# Nanobody variants against an HTH hxlR-type domain-containing protein

The nanobody covered a surface of helices and strands on its target, an HTH hxlR-type domain-containing protein. The helices presented leucines bordered by charged side chains, and the strands offered aromatic and polar groups.

Target sequence: MDPCPVSRTAGVISGKWTILLVRDLAEGRSRFCELERSLAGISPRTLSLRLRALEEEGIVERQTFPEVPPRVEYALTSKGLDLLPIIEDMRAYGLRWLGDADDCMPADVPDAAAVAG

Starting nanobody: QLQLVESGGGLVQAGGSLRLSCTASGSTYYMGWFRQGPGKEREFVASINSSTDFTYYADSVKGRFTISRDNAKNTLYLQMNSLKSEDTAVYYCAARALRRGRPSFYHWGKGTRVTVSS

The predicted pose of the binder on its target:
């Protein structure tokens, strides 16, 4: 195991999609289709692999609800929620140094039915 | 069976302020506000971590809205300042609660309507 906690954390959040996926989950997107829509350009295979990896790390949990068809939801664990301060620092750095756009918002509009229920 | 009851919605002029409240019927772990505007889908507004008091905001409200909570009353607040017409929406309280030491998925209130007029 790498003894550097910064290095270990960097390994957990590596890749463009991982930290953006954590942000979307923190913002209440919980279904695969919502996440796929929000992360424009991600393939379903890549999204599935990232969710599985985060589940294995204890950052994300998956829950299946008994409906017809079954509803599957993903959510951040306590470990996952503790990544949010890092995301906010990334936003602040990006605003200060990396451009004039302040748009970390999802590319697509979330499903209105999911909000109600 | 966590229940969430929002209040404080109403009609307010642009530039004005409004404070929303949400009372939870049980212990919560993570709480937040979402909104759904006319013809739009739900969007995230703000959240607060019960353990650390870390607050997190959508870009569109940062600097104008403040989320807070009163642990003794199990109540979440959203102070909304410098309101704009695009803030018109039904605002929903959402929470996660611990169940046997695990976080549960989000629980939702019924919503409270905010209308911002010119």
């Amino acid at each position: 195991m790498d003894p550097c906690p910064v290095s270990r954390t960097a390994g957990v959040i590596s890749g463009k999609w991982t930290i953006l996926l954590v942000r979307d989950l923190a913002e209440g997107r919980s279904r695969f289709c919502e996440l796929e829509r929000s992360l424009a350009g991600i393939s379903p295979r890549t999204l599935s692999l990232r969710l599985r990896a985060l589940e294995e790390e204890g950052i994300v949990e998956r829950q299946t609800f008994p409906e017809v068809p079954p509803r599957v939801e993903y959510a951040l664990t306590s470990k996952g929620l503790d990544l949010l301060p890092i995301i906010e620092d990334m936003r602040a750095y990006g605003l200060r140094w990396l451009g004039d756009a302040d748009d970390c918002m999802p590319a697509d509009v979330p499903d209105a039915a999911a909000v109600a229920g | 069976q966590l229940q969430l009851v929002e209040s404080g919605g109403g009609l307010v002029q642009a530039g004005g302020s409004l404070r929303l409240s949400c009372t939870a019927s049980g212990s919560t772990y993570y709480m937040g506000w979402f909104r759904q505007g006319p013809g739009k889908e739900r969007e995230f507004v703000a959240s607060i971590n019960s353990s650390t008091d870390f607050t997190y905001y959508a870009d569109s409200v940062k600097g104008r809205f403040t989320i807070s909570r009163d642990n003794a009353k199990n109540t979440l607040y959203l102070q909304m300042n410098s309101l704009k017409s695009e803030d018109t929406a039904v605002y929903y309280c959402a929470a996660r609660a611990l169940r046997r030491g695990r976080p549960s998925f989000y629980h939702w209130g019924k919503g409270t309507r905010v209308t911002v007029s010119s």

Every structure and effect reported here was computed, and none was measured. Residues were numbered sequentially along each chain, without an antibody numbering scheme. Each mutant was made from, and compared with, the best design up to that point, called the baseline.

1. The change p.Phe105Val replaced a binder ring that lay against target Gln63, Phe65, Glu73, Tyr74 and Ala75. Predicted affinity decreased relative to the baseline. The mutant could not be placed reliably, and valine was probably too short to span these strand residues.

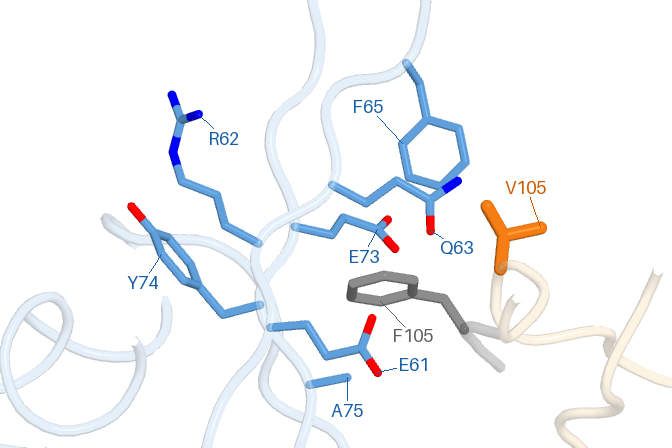
p.Phe105Val overlaid on the baseline pose near target Gln63, Phe65 and Tyr74, with the old side chain gray, the new one orange and target residues blue. Only one of the repeated predictions is pictured each time, with dashes for its possible hydrogen bonds; the discussion ignores those that don't recur across predictions.

2. In p.Asn49Ile, isoleucine replaced an asparagine that only grazed target Leu81 and Asp82. The mutant was predicted to perform on par with the baseline and was not kept. Isoleucine settled against target Leu81, but this hydrophobic contact apparently added little alone.

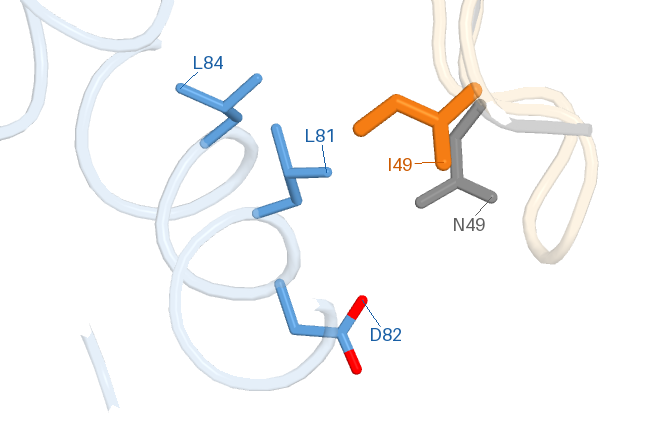
p.Asn49Ile beside target Leu81, Asp82 and Leu84.

3. Binder Phe54 rested on target Leu84 and Pro85. Carrying p.Phe54Arg, the nanobody was expected to bind more weakly than the baseline. No dependable pose emerged, and a charged side chain likely suited this nonpolar stretch of helix poorly.

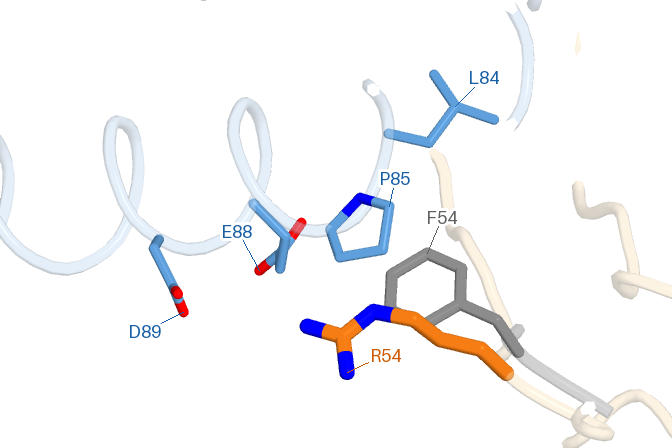
p.Phe54Arg overlaid on the baseline pose near target Leu84, Pro85 and Glu88.

4. The change p.Phe105Leu put leucine in place of the ring lying across the target strands. Computed affinity fell below that of the baseline. The binding geometry was uncertain, but the result suggested that hydrophobicity could not substitute for a broad, flat ring.

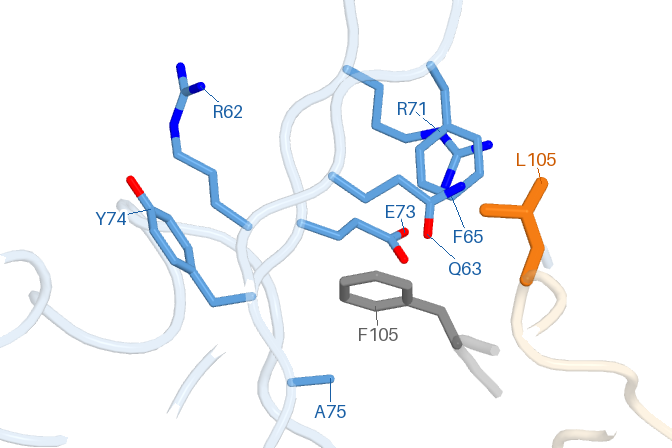
p.Phe105Leu overlaid on the baseline pose near target Gln63, Phe65 and Glu73.

5. This mutant combined p.Asp53Gly and p.Arg96Gly. Binder Asp53 had no consistent target contact, while binder Arg96 hydrogen-bonded to the backbone of target Leu76. The mutant performed far worse than the baseline in prediction. It had no reliable pose. Loss of the hydrogen bond or added flexibility could have been responsible, and the pair did not separate the two changes.

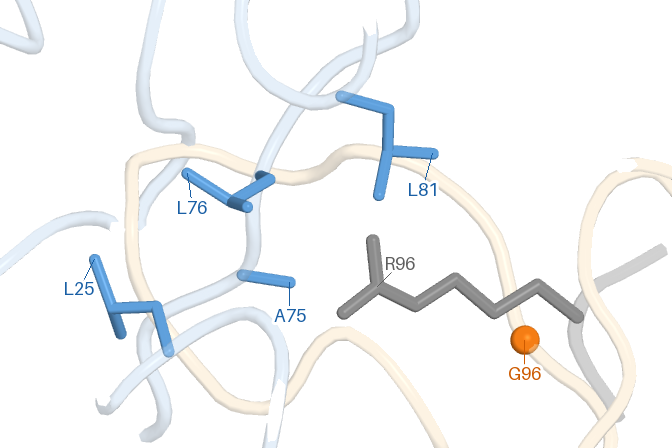
p.Arg96Gly overlaid on the baseline pose near target Ala75, Leu76 and Leu81.

6. Here p.Asn49Ile came with p.Arg102Glu. Binder Asn49 grazed target Leu81 and Asp82, and binder Arg102 had no lasting target partner. The mutant was predicted to be a stronger binder than the baseline, and both changes were carried forward. In a shifted pose, the isoleucine met target Leu81 and Leu84, and the glutamate brushed target Phe65. Binder Arg96 gained a salt bridge to target Glu61. New hydrogen bonds joined binder Tyr30 to the backbone of target Ala26, and the backbone of binder Pro103 to target Arg71. Since p.Asn49Ile alone had been neutral, the gain probably required p.Arg102Glu, acting by itself or with the isoleucine.

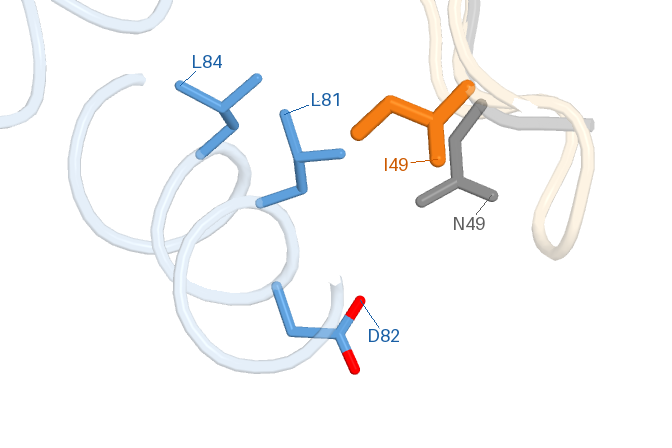
p.Asn49Ile with target Leu81, Asp82 and Leu84.

7. The change p.Arg96Gly, now made alone, removed the side chain linking the binder to target Glu61 and the backbone of target Leu76. Predicted affinity dropped sharply from the baseline. The complex could not be modelled with confidence, consistent with these polar links anchoring the loop.

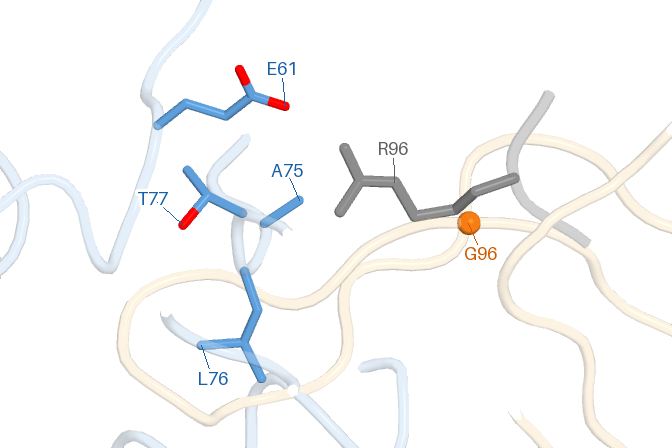
p.Arg96Gly overlaid on the baseline pose near target Glu61 and Leu76.

8. In p.Pro103Asn, asparagine replaced a proline whose backbone hydrogen-bonded to target Arg71. The mutant was computed to outperform the baseline and took its place. The backbone bond persisted, and binder Arg100 came against target Gln63. Binder Tyr30 lost its bond to target Ala26, and binder Tyr106 lost contact with target Leu25 and Gly28. Releasing proline's constraint may have let the loop settle better, although the contacts gave no clear explanation.

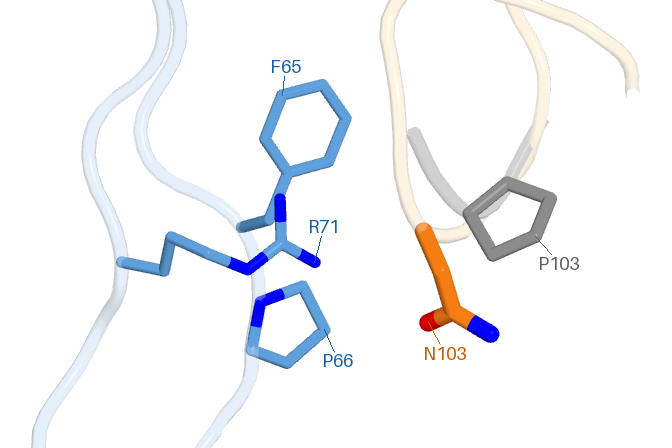
p.Pro103Asn near target Phe65, Pro66 and Arg71.

9. Binder Ser50 made no consistent contact with the target. With p.Ser50Val, the nanobody was predicted to bind far more strongly than the baseline, and the change was kept. Valine also lacked a steady target contact, but binder Tyr30 regained its bond to target Ala26 and reached target Leu84. The effect was presumably indirect, perhaps through firmer packing within the nanobody.

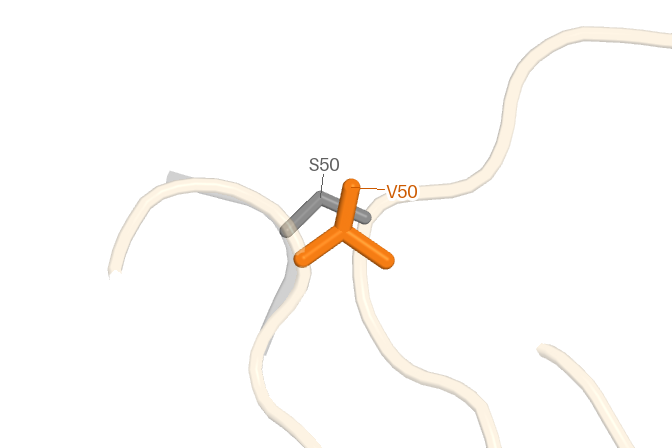
p.Ser50Val, with no target residue near enough to be drawn.

10. The change p.Phe105Ala cut back a ring that by now touched target Glu61 through Gln63, Phe65, and Glu73 through Ala75. Modelled affinity decreased steeply against the baseline. No trustworthy pose was obtained, and a methyl group probably left most of this patch uncovered.

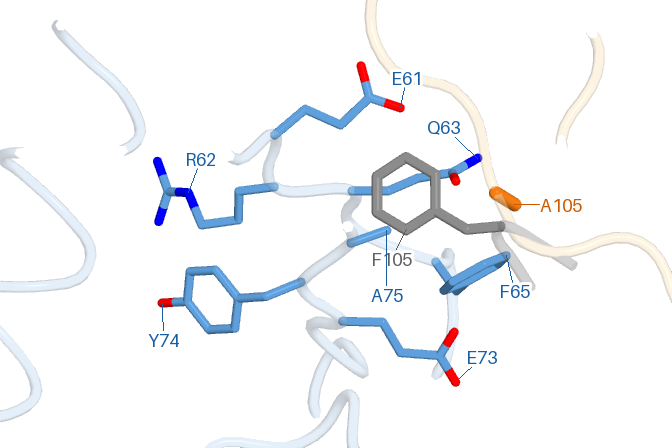
p.Phe105Ala among target Gln63, Phe65, Glu73 and Tyr74.

11. This mutant paired p.Arg96Phe with p.Arg100Tyr. Binder Arg96 held target Glu61 and Leu76, while binder Arg100 hydrogen-bonded to target Gln63 and lay against it and target Phe65. Predicted performance was far worse than that of the baseline. The pose moved, leaving the phenylalanine on target Ala75 and Leu76 and the tyrosine without a steady partner. Neither ring reproduced the arginines' polar bonds, which likely contributed to the loss.

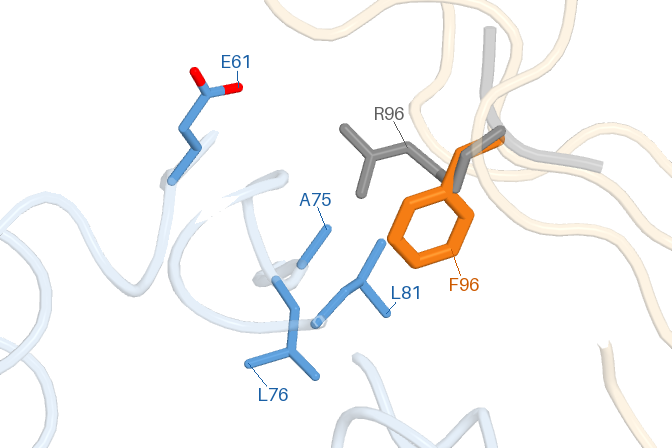
p.Arg96Phe near target Glu61, Ala75 and Leu76.

12. Binder Phe54 covered target Leu84, Pro85 and Glu88. Carrying p.Phe54Val, the nanobody was expected to be a much weaker binder than the baseline. Its placement was uncertain. Together with the arginine result, this suggested that the helix called for a side chain both large and nonpolar.

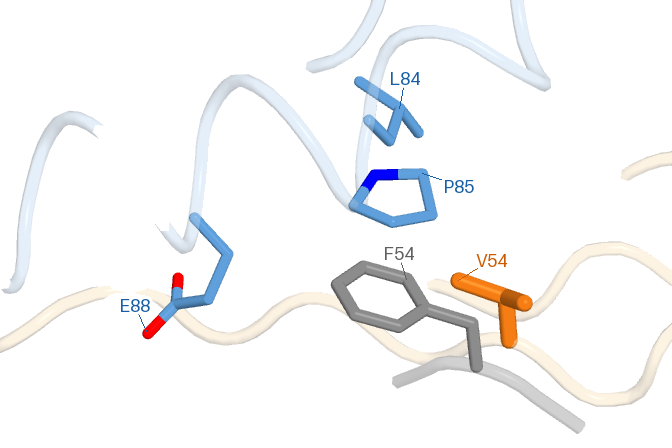
p.Phe54Val beside target Leu84, Pro85 and Glu88.

13. The change p.Arg96Lys kept a positive charge at the position that engaged target Glu61 and Leu76. Computed affinity fell far below the baseline. Lysine retained the backbone hydrogen bond but not the salt bridge, and in the altered pose binder Ile49 left target Leu81 and Leu84. Arginine's longer, forked side chain was probably needed to hold both partners at once.

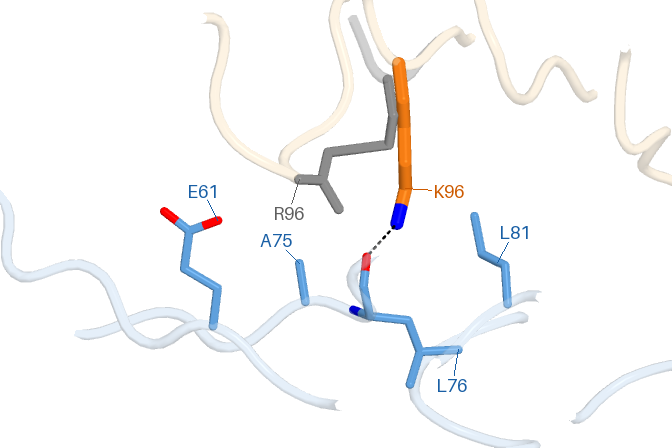
p.Arg96Lys near target Glu61 and Leu76.

14. Here p.Arg96Lys came with p.Arg100Phe, replacing the arginine at target Glu61 and Leu76 and the one at target Gln63 and Phe65. The mutant was predicted to perform far worse than the baseline. Its contacts could not be assigned reliably. Lysine alone had caused a large loss, so the phenylalanine's effect remained unknown.

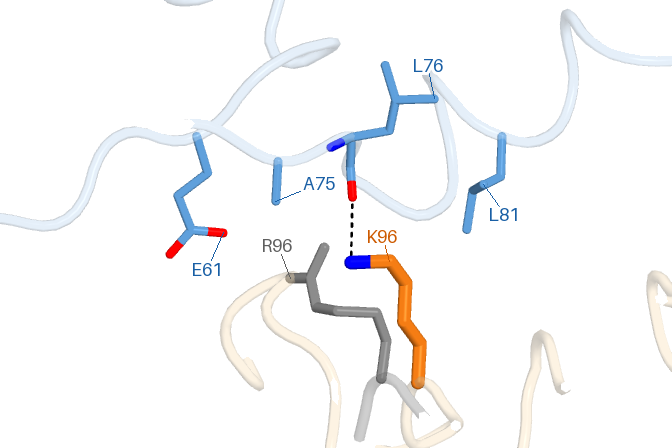
p.Arg96Lys with target Glu61, Ala75, Leu76 and Leu81.

15. Binder Tyr29 leaned on target Ser78 and Leu81. With p.Tyr29Ser, the nanobody was modelled as a far weaker binder than the baseline. Serine scarcely reached target Ser78, and binder Arg100 and Asn103 lost contacts with the target strands. The ring may therefore have helped to seat the wider interface.

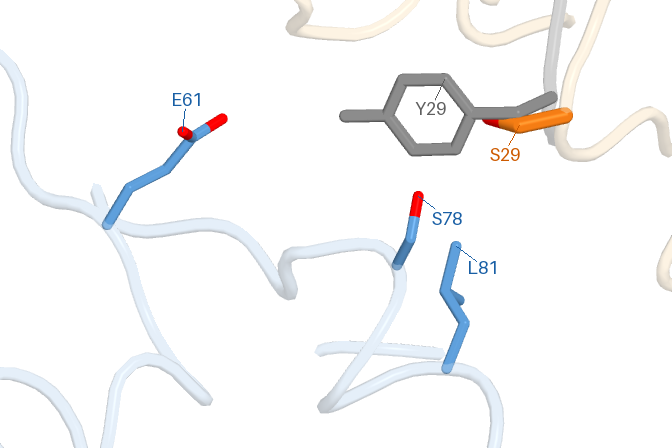
p.Tyr29Ser near target Glu61, Ser78 and Leu81.

16. This mutant combined p.Tyr30Phe and p.Arg100Leu. Binder Tyr30 bonded to the backbone of target Ala26 and touched target Leu81 and Leu84, while binder Arg100 engaged target Gln63 and Phe65. Predicted affinity decreased from the baseline. The phenylalanine kept only target Leu81, and the leucine kept the packing on target Gln63 and Phe65. Each position lost a hydrogen bond, so either could have contributed. A salt bridge from binder Glu41 to target Arg37 also disappeared.

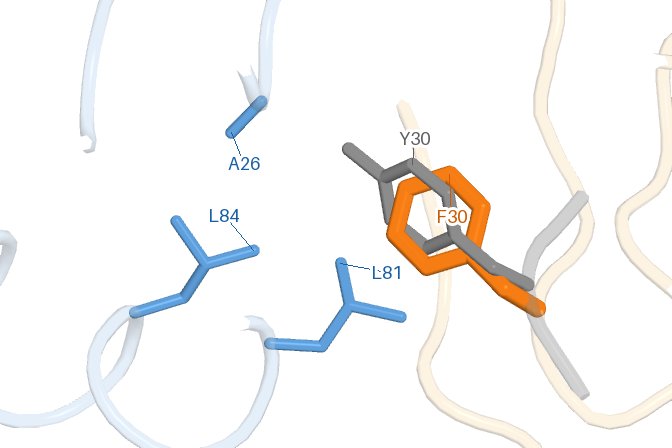
p.Tyr30Phe beside target Ala26, Leu81 and Leu84.

17. In p.Tyr30Arg, arginine replaced the tyrosine that spanned target Ala26, Leu81 and Leu84. The mutant fared far worse than the baseline in prediction. No convincing pose was found, possibly because a charge was costly to bury beside the leucines.

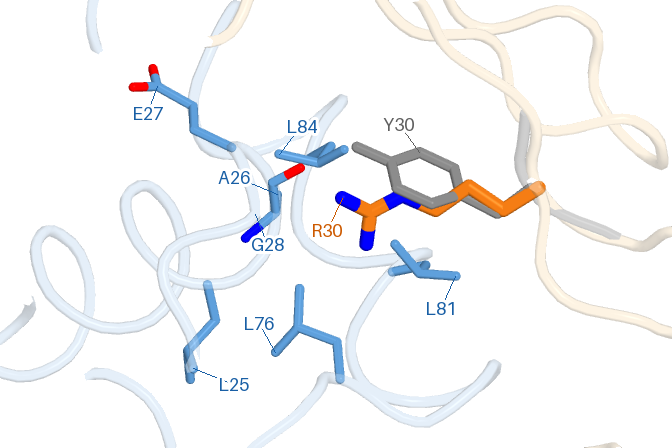
p.Tyr30Arg overlaid on the baseline pose near target Ala26, Leu81 and Leu84.

18. Binder Phe105 covered the target strands, with its backbone hydrogen-bonded to target Glu73. Carrying p.Phe105Tyr, the nanobody was expected to bind far more weakly than the baseline. The pose shifted, the tyrosine touched only target Gln63 and Phe65, and the salt bridges to target Arg37 and Glu61 were lost. The site probably could not accommodate the added hydroxyl.

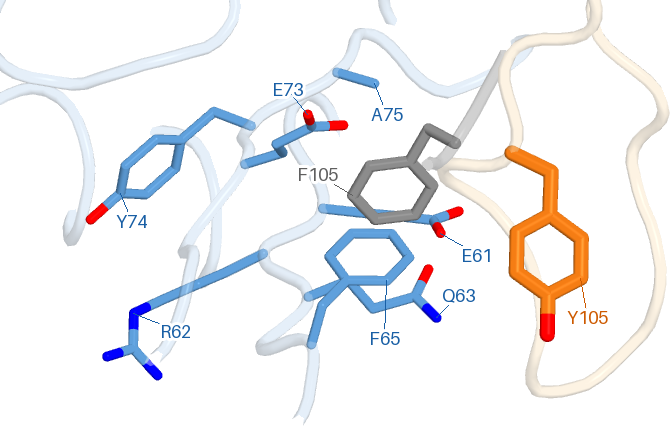
p.Phe105Tyr among target Glu61, Gln63, Phe65 and Glu73.

19. This mutant paired p.Tyr56Arg with p.Phe105Leu. Binder Tyr56 hydrogen-bonded to target Glu27 and also rested on target Leu84 and Glu88, while binder Phe105 lay across the strands. Computed affinity decreased greatly relative to the baseline. The geometry was unresolved. Since p.Phe105Leu had been unfavorable alone in an earlier baseline, the share due to p.Tyr56Arg could not be judged.

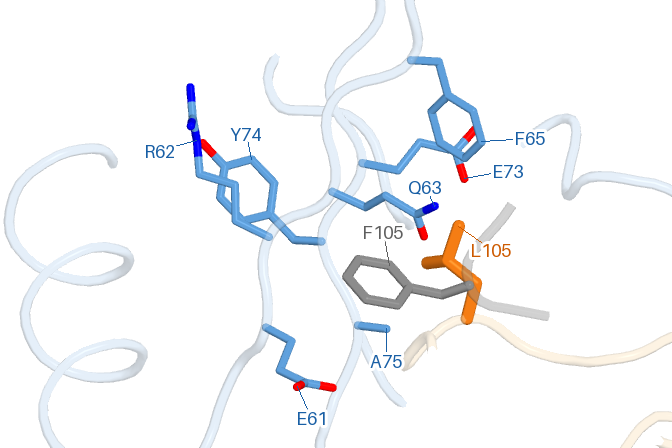
p.Phe105Leu near target Gln63, Phe65 and Tyr74.

The best design overall was mutant 9, which carried p.Asn49Ile, p.Ser50Val, p.Arg102Glu and p.Pro103Asn. It was predicted to bind far better than the starting nanobody, and its interface was modelled with confidence.

Final sequence: QLQLVESGGGLVQAGGSLRLSCTASGSTYYMGWFRQGPGKEREFVASIIVSTDFTYYADSVKGRFTISRDNAKNTLYLQMNSLKSEDTAVYYCAARALRRGENSFYHWGKGTRVTVSS

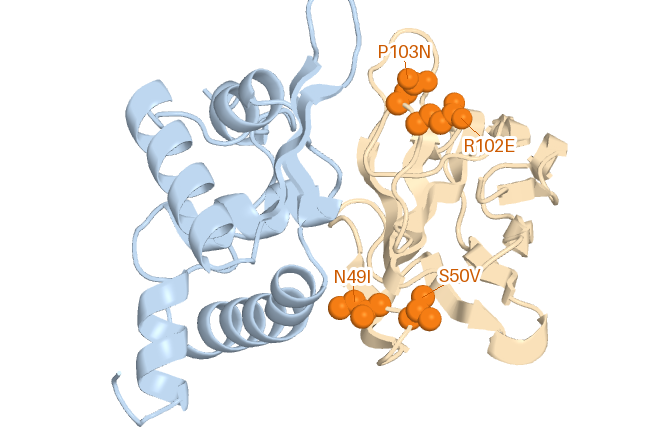
The final complex, with the target pale blue, the binder pale orange and side chains that differ from the start as orange spheres.

On the target strands, the predictions favored phenylalanine at binder position 105, where smaller side chains and tyrosine all did worse. They also favored arginine at binder position 96, reaching both target Glu61 and the backbone of target Leu76. On the helices, they favored the binder aromatics Tyr29, Tyr30 and Phe54 over target Leu81, Leu84 and Pro85. Binder Tyr56 and Arg100 added packing and hydrogen bonds, though neither was changed alone. Untested salt bridges joined binder Glu41, Asp59 and Lys62 to target Arg37, Arg91 and Glu88, respectively.

Around this core, the predictions favored binder Val50, Asn103, and Glu102 together with Ile49, apparently in large part for how they positioned other residues. They disfavored shrinking the contact rings, putting arginine in their place against the target leucines, and replacing binder Arg96, even with lysine.